Client: The target is a CENP-V/GFA domain-containing protein from Lecanorineae.

Target sequence: MSNSESPANVWYEANCHCGAIKYKVNVPSLETQKVTNCNCSICCKNGYLNVYPKRTDVVFHKGEDHMKGYLFGEERCMHKFCPTCGSSLFVDPHMDDPELIVVNVRMFKDIDVDKLELWKYDGFNRLQPRYDV

Starting minibinder: GKRALRKRKLSKKEKRAIRESLKEQVAENENSKKLLEQISEDDLPDTAEAVQKAIFKAFAKSNSKENKAFAVHVQQGGLAQIDLIIEKLQ

Predicted starting complex, target first:
């Protein structure tokens, strides 16, 4: 009724496995949306389950500078991870544009991944070039 | 090389081919189709790099999850997808 077009956002606490990187993410409740499951090679290898907040909807408690990035292909998306424990945290598609960051919800505290509703996205057939993986 | 091709001015035929390829890529997503229909070939910038950036920004700003996912895929594919489209016109 009053705001059926834009469900209320909630803050999810998140951390990599070792706890070196801790942050919070402001997105609509995961119970009110489908989380993106892309089948492209990097998403498959890293186990990404994605939501797409603004960069300003991600606030670090600690460890932002601890992350390392992986670049491949045209080197336009940085795949950020914890170098201590290997957890895959973000895909940053444009470092100087605050409009979008890709957040791996597997890092969220206190969620049951098996209860997530998934939207299957066919990145494998849509994305060029393909990689030998 | 490919980087020099990305910076040269795109022809009208090349812009049309890029837009048609994007239409094929979003054919199954209603929100993405609607957004792309708002972008004519004449609205595309004059270089492959500027086109890629404009498409990413347009789709990333959308409130639609489908459009945001497409924006990320356009960004991940970078200019390689555009280069392939242009090469096929030869």
């Amino acid at each position: 009724m009053s705001n059926s077009e834009s469900p209320a956002n909630v803050w999810y606490e998140a951390n990599c496995h070792c706890g070196a990187i801790k942050y919070k993410v402001n997105v609509p409740s995961l119970e009110t949306q489908k989380v993106t499951n892309c089948n492209c090679s990097i998403c498959c290898k890293n186990g990404y389950l994605n939501v797409y907040p603004k960069r300003t909807d991600v606030v670090f408690h600690k460890g932002e500078d601890h992350m390392k990035g992986y670049l491949f292909g045209e080197e336009r998306c940085m795949h950020k991870f914890c170098p201590t424990c290997g957890s895959s945290l973000f895909v940053d598609p444009h470092m100087d544009d605050p409009e979008l960051i890709v957040v791996n919800v597997r890092m969220f505290k206190d969620i049951d991944v098996d209860k997530l509703e998934l939207w299957k996205y066919d990145g494998f057939n849509r994305l060029q070039p393909r990689y030998d993986v | 090389g490919k980087r020099a091709l990305r910076k040269r001015k795109l022809s009208k035929k090349e812009k049309r081919a890029i837009r048609e390829s994007l239409k094929e890529q979003v054919a199954e997503n209603e929100n993405s189709k609607k957004l792309l229909e708002q972008i004519s070939e004449d609205d595309l910038p004059d270089t492959a790099e500027a086109v890629q950036k404009a498409i990413f920004k347009a789709f990333a700003k959308s409130n639609s999850k489908e459009n945001k996912a497409f924006a990320v895929h356009v960004q991940q594919g970078g200019l390689a997808q555009i280069d392939l489209i242009i090469e096929k016109l030869q």

Consultant: The structures and the effect of each sequence change are computed predictions, not measurements.

Client: The binder's Q52 hydrogen-bonds to the target's R76. Does Q52F make the binder less sticky?

Consultant: No, it is predicted to be about equally sticky. F52 finds no steady partner, so that hydrogen bond seems dispensable. Q52 stays.

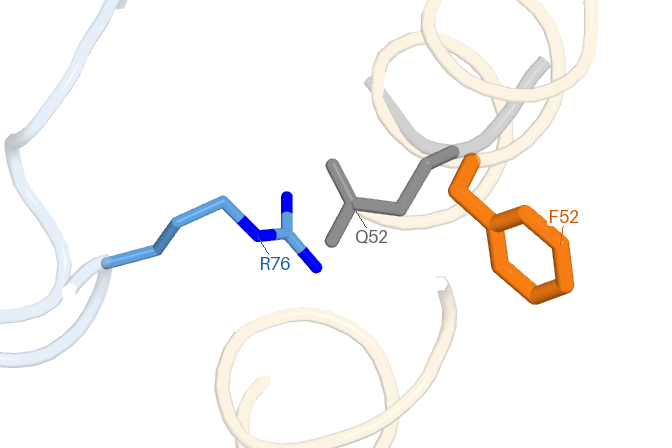
Q52F near the target's R76, with the old side chain gray, the new one orange and target residues blue. The close-ups each come from a single predicted structure, whose polar contacts are dashed; the text goes by what most predictions agree on, which may be fewer bonds.

Client: F56, in helix 4, rests on the target's P93. What's the likely effect of F56L?

Consultant: Likely a large loss in binding. L56 only grazes the target's M95, and contacts with target Y52, Y121 and V102 disappear elsewhere. The larger aromatic ring probably helps seat the binder.

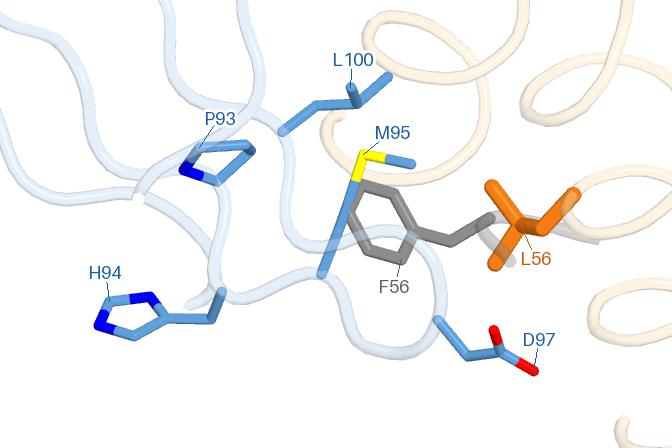
F56L near the target's P93 and M95.

Client: E28 forms a salt bridge with the target's R126, while F56, E66 and L79 touch its P93, W119 and R76, respectively. Is combining E28Q, F56H, E66W and L79E a downgrade?

Consultant: Yes, a large predicted downgrade, with no reliable bound arrangement. Losing phenylalanine again may contribute, but the replacements cannot be separated.

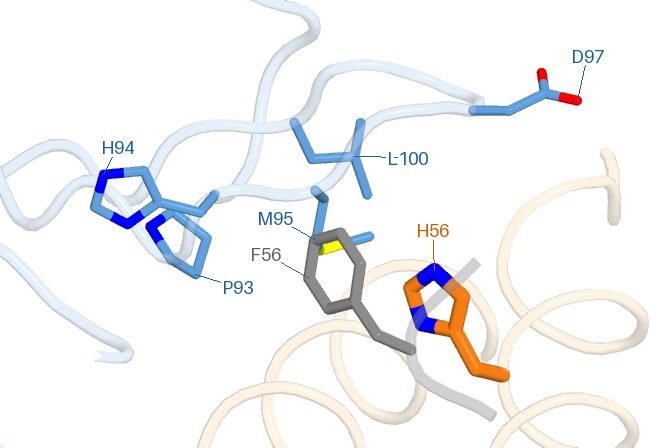
F56H near the target's P93 and H94.

Client: Q75, in helix 5, touches the target's R76, C77 and P93, hydrogen-bonding to the last one's backbone. Does Q75Y disrupt association?

Consultant: No, predicted association is essentially unaffected. Y75 lies against target R76 and M95, perhaps offsetting the lost bond. The starting design stands.

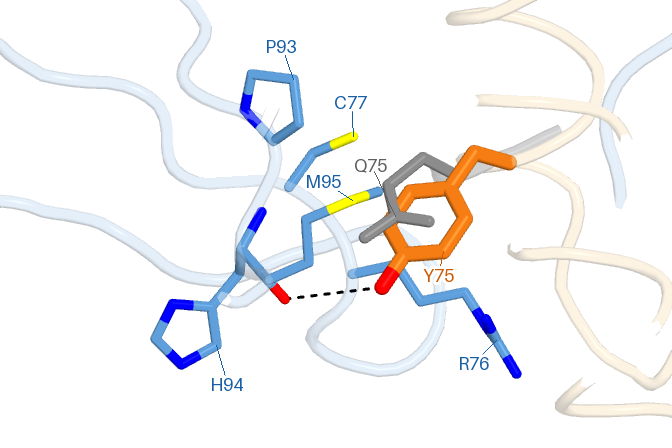
Q75Y near the target's R76, P93 and M95.

Client: Loop residue N29 skims the target's W119 and R126, K53 has no steady partner, and G78 skims its E74 and R76. Should N29Y, K53M and G78A go into affinity maturation?

Consultant: Yes, together they boost predicted binding, making this mutant the best design so far. Y29 packs against target W119 and Y121 and hydrogen-bonds to D122's backbone. M53 meets target H94, while A78 grazes Q128. The added aromatic and nonpolar packing plausibly helps, though no replacement earns individual credit.

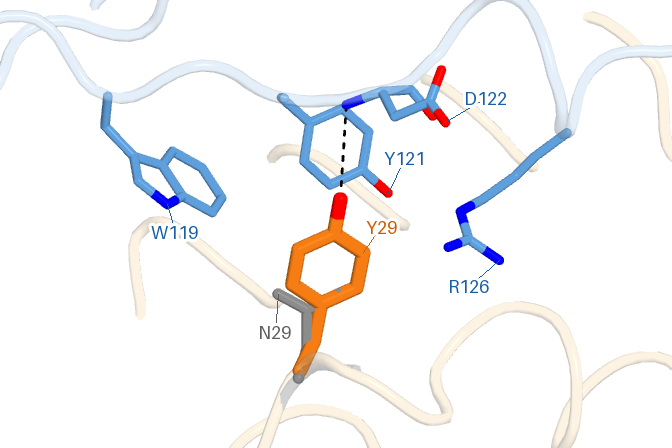
N29Y near the target's W119, Y121 and D122.

Client: A60 sits against the target's L100, A71 brushes it, and E66 lies on its W119. What's the binding verdict on A60F, E66Y and A71L?

Consultant: Unfavorable: much weaker predicted binding, with no dependable placement. Enlarging both alanines may crowd the target's L100, or losing E66 may matter.

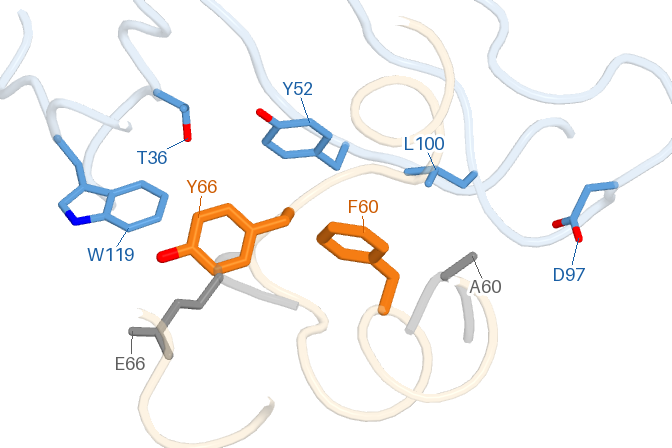
E66Y and A60F, overlaid on the earlier pose, near the target's W119 and L100.

Client: Y29 has the contacts just described, and Q52 touches the target's R76. K65 hydrogen-bonds to its Q33 and K34 backbone, and V72 meets its Y52, P93 and V102. Do Y29F, Q52M, K65I and V72I make the binder less sticky?

Consultant: Yes, much less sticky, by prediction. M52 and I72 keep the same partners, but F29 loses the bond to target D122, and I65 trades its hydrogen bonds for packing on target Y52. Removing those polar groups may be the cost.

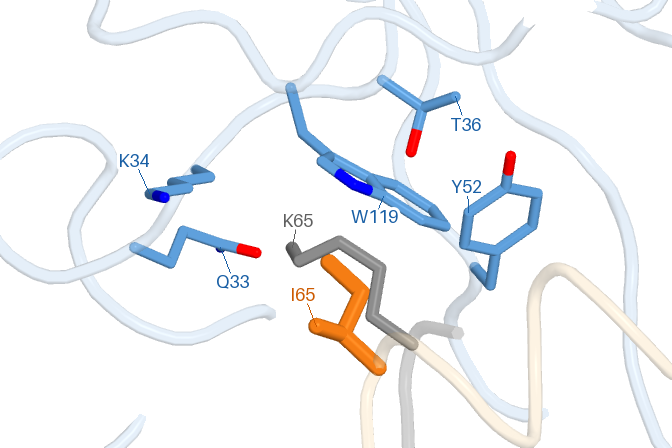
K65I near the target's Q33, K34 and Y52.

Client: Q25 has a backbone hydrogen bond with the target's R126, which E28 also pairs with. E49 brushes its R76, and Q75 bonds to its P93. What's the likely effect of Q25Y, E28Q, E49R and Q75R?

Consultant: Likely a large loss in binding; no convincing complex emerges. Removing acids and adding arginines may suit this arginine-bearing surface poorly.

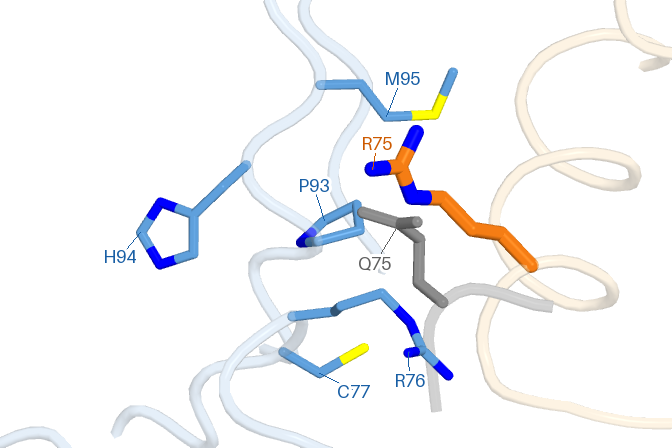
Q75R near the target's R76 and P93.

Client: R6 sits near the target's like-charged R76, and E66 on its W119. K68 touches its Y52 and L100 and bonds to its E99 backbone, while L84 has no steady partner. Is combining R6H, E66I, K68M and L84Y a downgrade?

Consultant: Yes, a severe predicted downgrade, without a trustworthy pose. Methionine cannot reproduce K68's side-chain hydrogen bonding, but that is only one candidate cause.

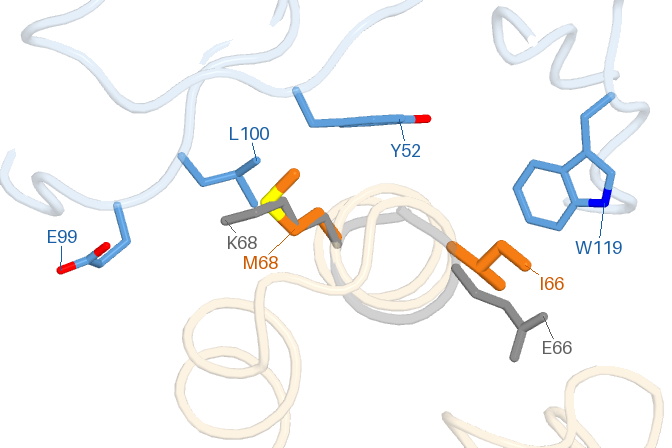
K68M and E66I, overlaid on the earlier pose, near the target's Y52, E99 and W119.

Client: Q75 still touches the target's P93 and bonds to its backbone. Does Q75M disrupt association?

Consultant: No, predicted association is promoted, and this becomes the best design so far. M75 packs against target R76, P93 and H94, and the binder's H73 reaches target C40. A flexible nonpolar chain may fit here better than tyrosine's rigid ring.

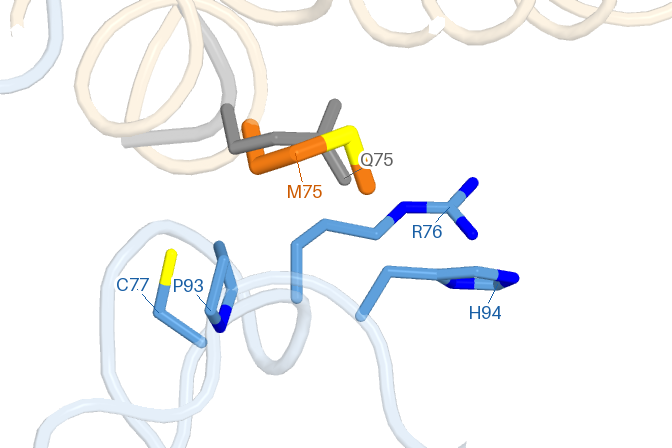
Q75M near the target's R76, P93 and H94.

Client: Q25 engages the target's R126 and L127, Y29 its W119, Y121 and D122, E66 its W119, and A80 its Q128 and P129. Should Q25R, Y29F, E66Q and A80V go into affinity maturation?

Consultant: No, they badly undermine predicted binding and leave the placement uncertain. Y29's hydroxyl and E66's charge are both lost, so either could matter, as could the other replacements.

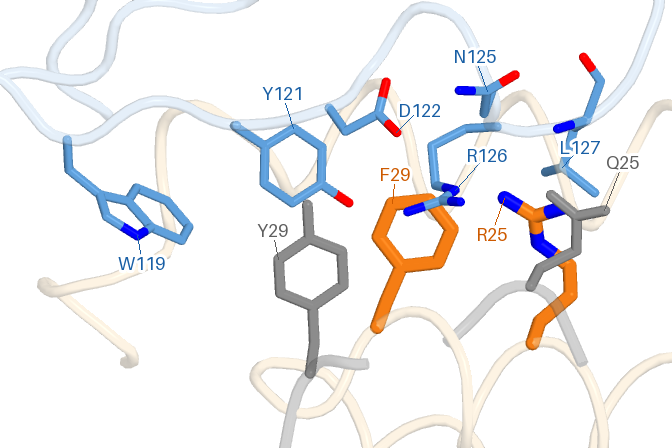
Y29F and Q25R, overlaid on the earlier pose, near the target's W119, D122 and R126.

Client: L22, in helix 2, grazes the target's L127, and L84 its Q128. M75 touches its R76, P93 and H94, and A80 its Q128 and P129. What's the verdict on L22F, M75Q, A80E and L84K?

Consultant: Favorable: stronger predicted binding, so this is now the best design so far. F22 packs on target L127, Q75 regains its bond to P93, and the binder's H73 bonds to target G123's backbone. K84 has no steady partner, and E80 sits near the target's like-charged E74. Better packing may outweigh that repulsion and the loss of methionine, but the credit is shared.

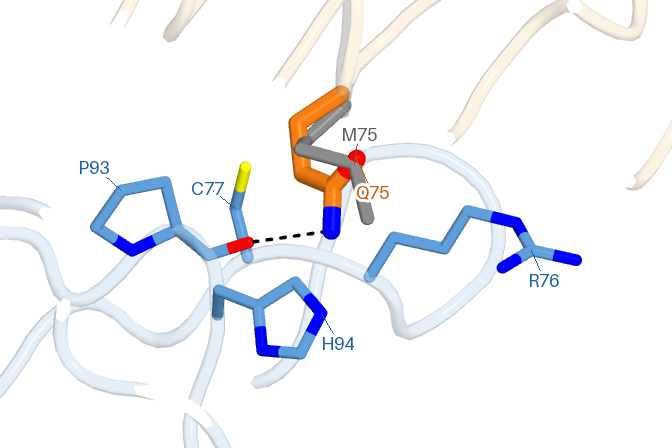
M75Q near the target's R76, P93 and H94.

Client: F70, in helix 5, lies against the target's R126 and L127. Does F70L make the binder less sticky?

Consultant: Yes, predicted stickiness drops sharply. L70 touches target Y121 and R126 but leaves L127, and the binder's H73 loses its bond to G123. The ring probably holds this target loop snugly against the helix.

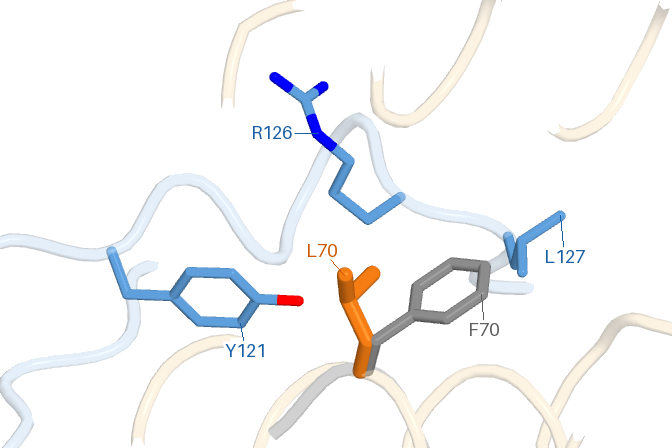
F70L near the target's Y121, R126 and L127.

Client: F22 touches the target's L127, Y29 its W119, Y121, D122 and R126, and E66 its W119. What's the likely effect of F22R, Y29F and E66D?

Consultant: Likely a large loss in binding, with no credible pose. Arginine seems a poor partner for leucine, and aspartate shortens the reach toward W119, though neither is tested alone.

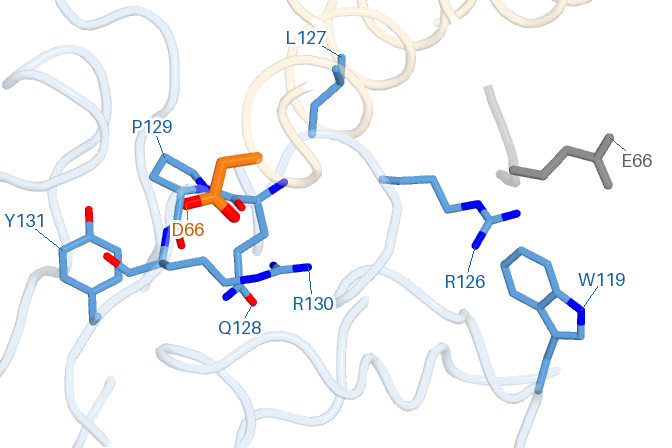
E66D, overlaid on the earlier pose, near the target's W119.

Client: Y29 keeps those partners, A60 touches the target's L100, and L79 its R76. Is combining Y29W, A60I and L79I a downgrade?

Consultant: Yes, a predicted downgrade. W29 keeps the packing but loses the bond to target D122. I60 stays on L100, while I79 shifts to target E74, whose salt bridge with the binder's R6 disappears. Those lost polar links may explain it.

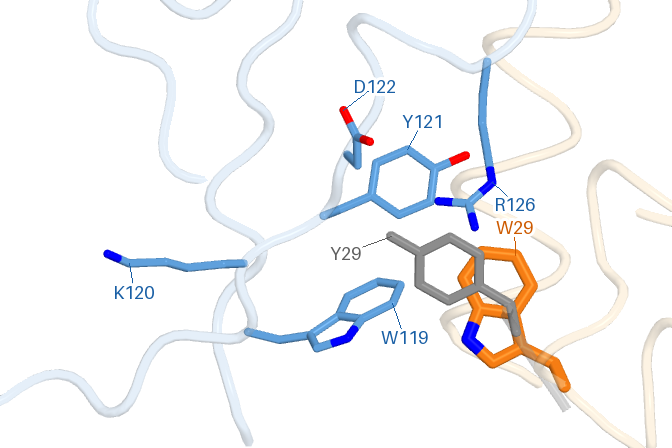
Y29W near the target's W119, Y121 and D122.

Client: A78 only brushes the target's L127. Does A78W disrupt association?

Consultant: Yes, predicted association weakens. W78 merely skims target E74 and R126, while the binder's F22 and F70 lose contact with L127. The bulk probably disturbs their packing.

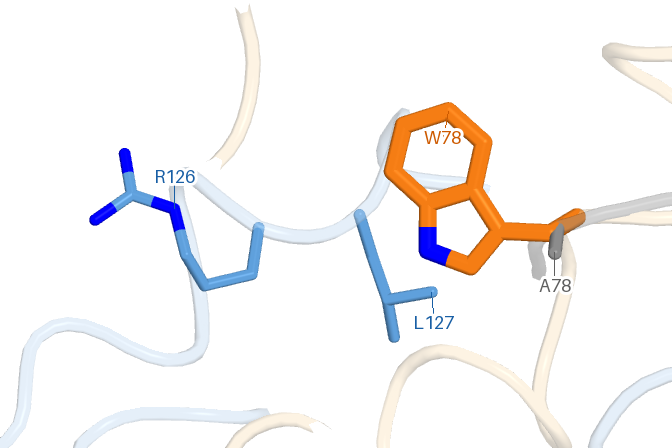
A78W near the target's R126 and L127.

Client: E28 and K57 form salt bridges with the target's R126 and D97, respectively, and Q76 touches its F72. Should E28L, K57E and Q76R go into affinity maturation?

Consultant: No, they greatly undermine predicted binding. R76 on the binder reaches target C40, F72 and C77, but L28 and E57 have no steady partners. Losing both salt bridges probably outweighs the extra packing.

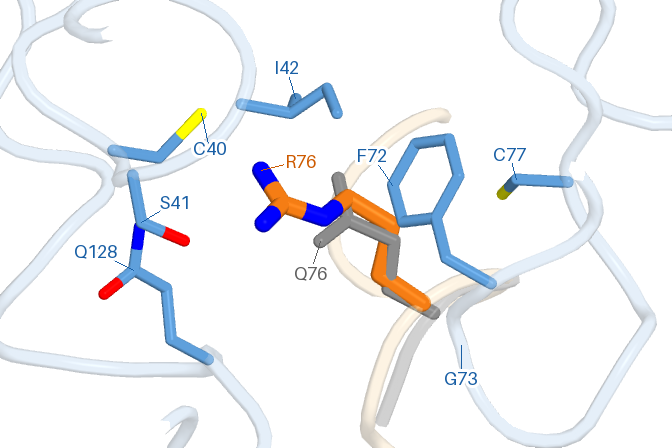
Q76R near the target's C40, F72 and C77.

Client: Which design is best overall?

Consultant: The one carrying L22F, N29Y, K53M, G78A, A80E and L84K, with glutamine restored at 75. It has a confidently modelled interface and far better predicted binding than the start.

Final sequence: GKRALRKRKLSKKEKRAIRESFKEQVAEYENSKKLLEQISEDDLPDTAEAVQMAIFKAFAKSNSKENKAFAVHVQQGALEQIDKIIEKLQ

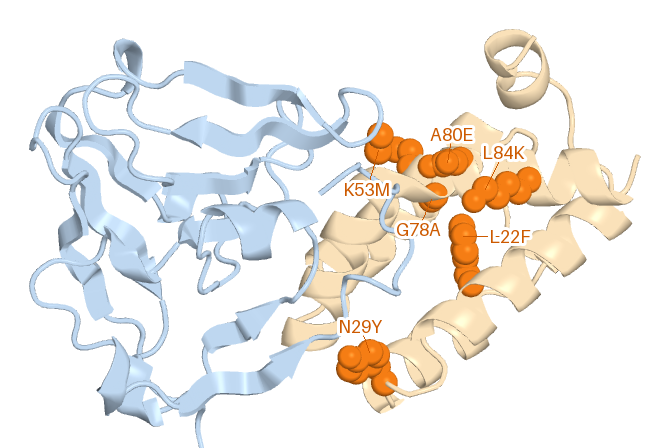
The final complex, with the target pale blue, the binder pale orange and side chains differing from the start as orange spheres.

Client: What does this target want from a binder?

Consultant: The predictions most clearly favor aromatic rings at binder positions 56 and 70, against the target's P93 and its R126–L127 loop; leucine serves poorly at either. Position 78 does better small than bulky. Position 75 accepts glutamine or tyrosine, with methionine favored in a direct comparison.

Grouped replacements give weaker evidence for F22 on target L127, M53 on H94, and Y29, which combines packing on W119 and Y121 with a hydrogen bond to D122. They also favor keeping the binder's E28 and K57 for salt bridges, and K65 and K68 for their long, polar-tipped chains. Every mutant replacing E66 loses a reliable pose, although none changes it alone. The predictions argue against trading these polar side chains wholesale for nonpolar ones, or adding bulk near the target's L100.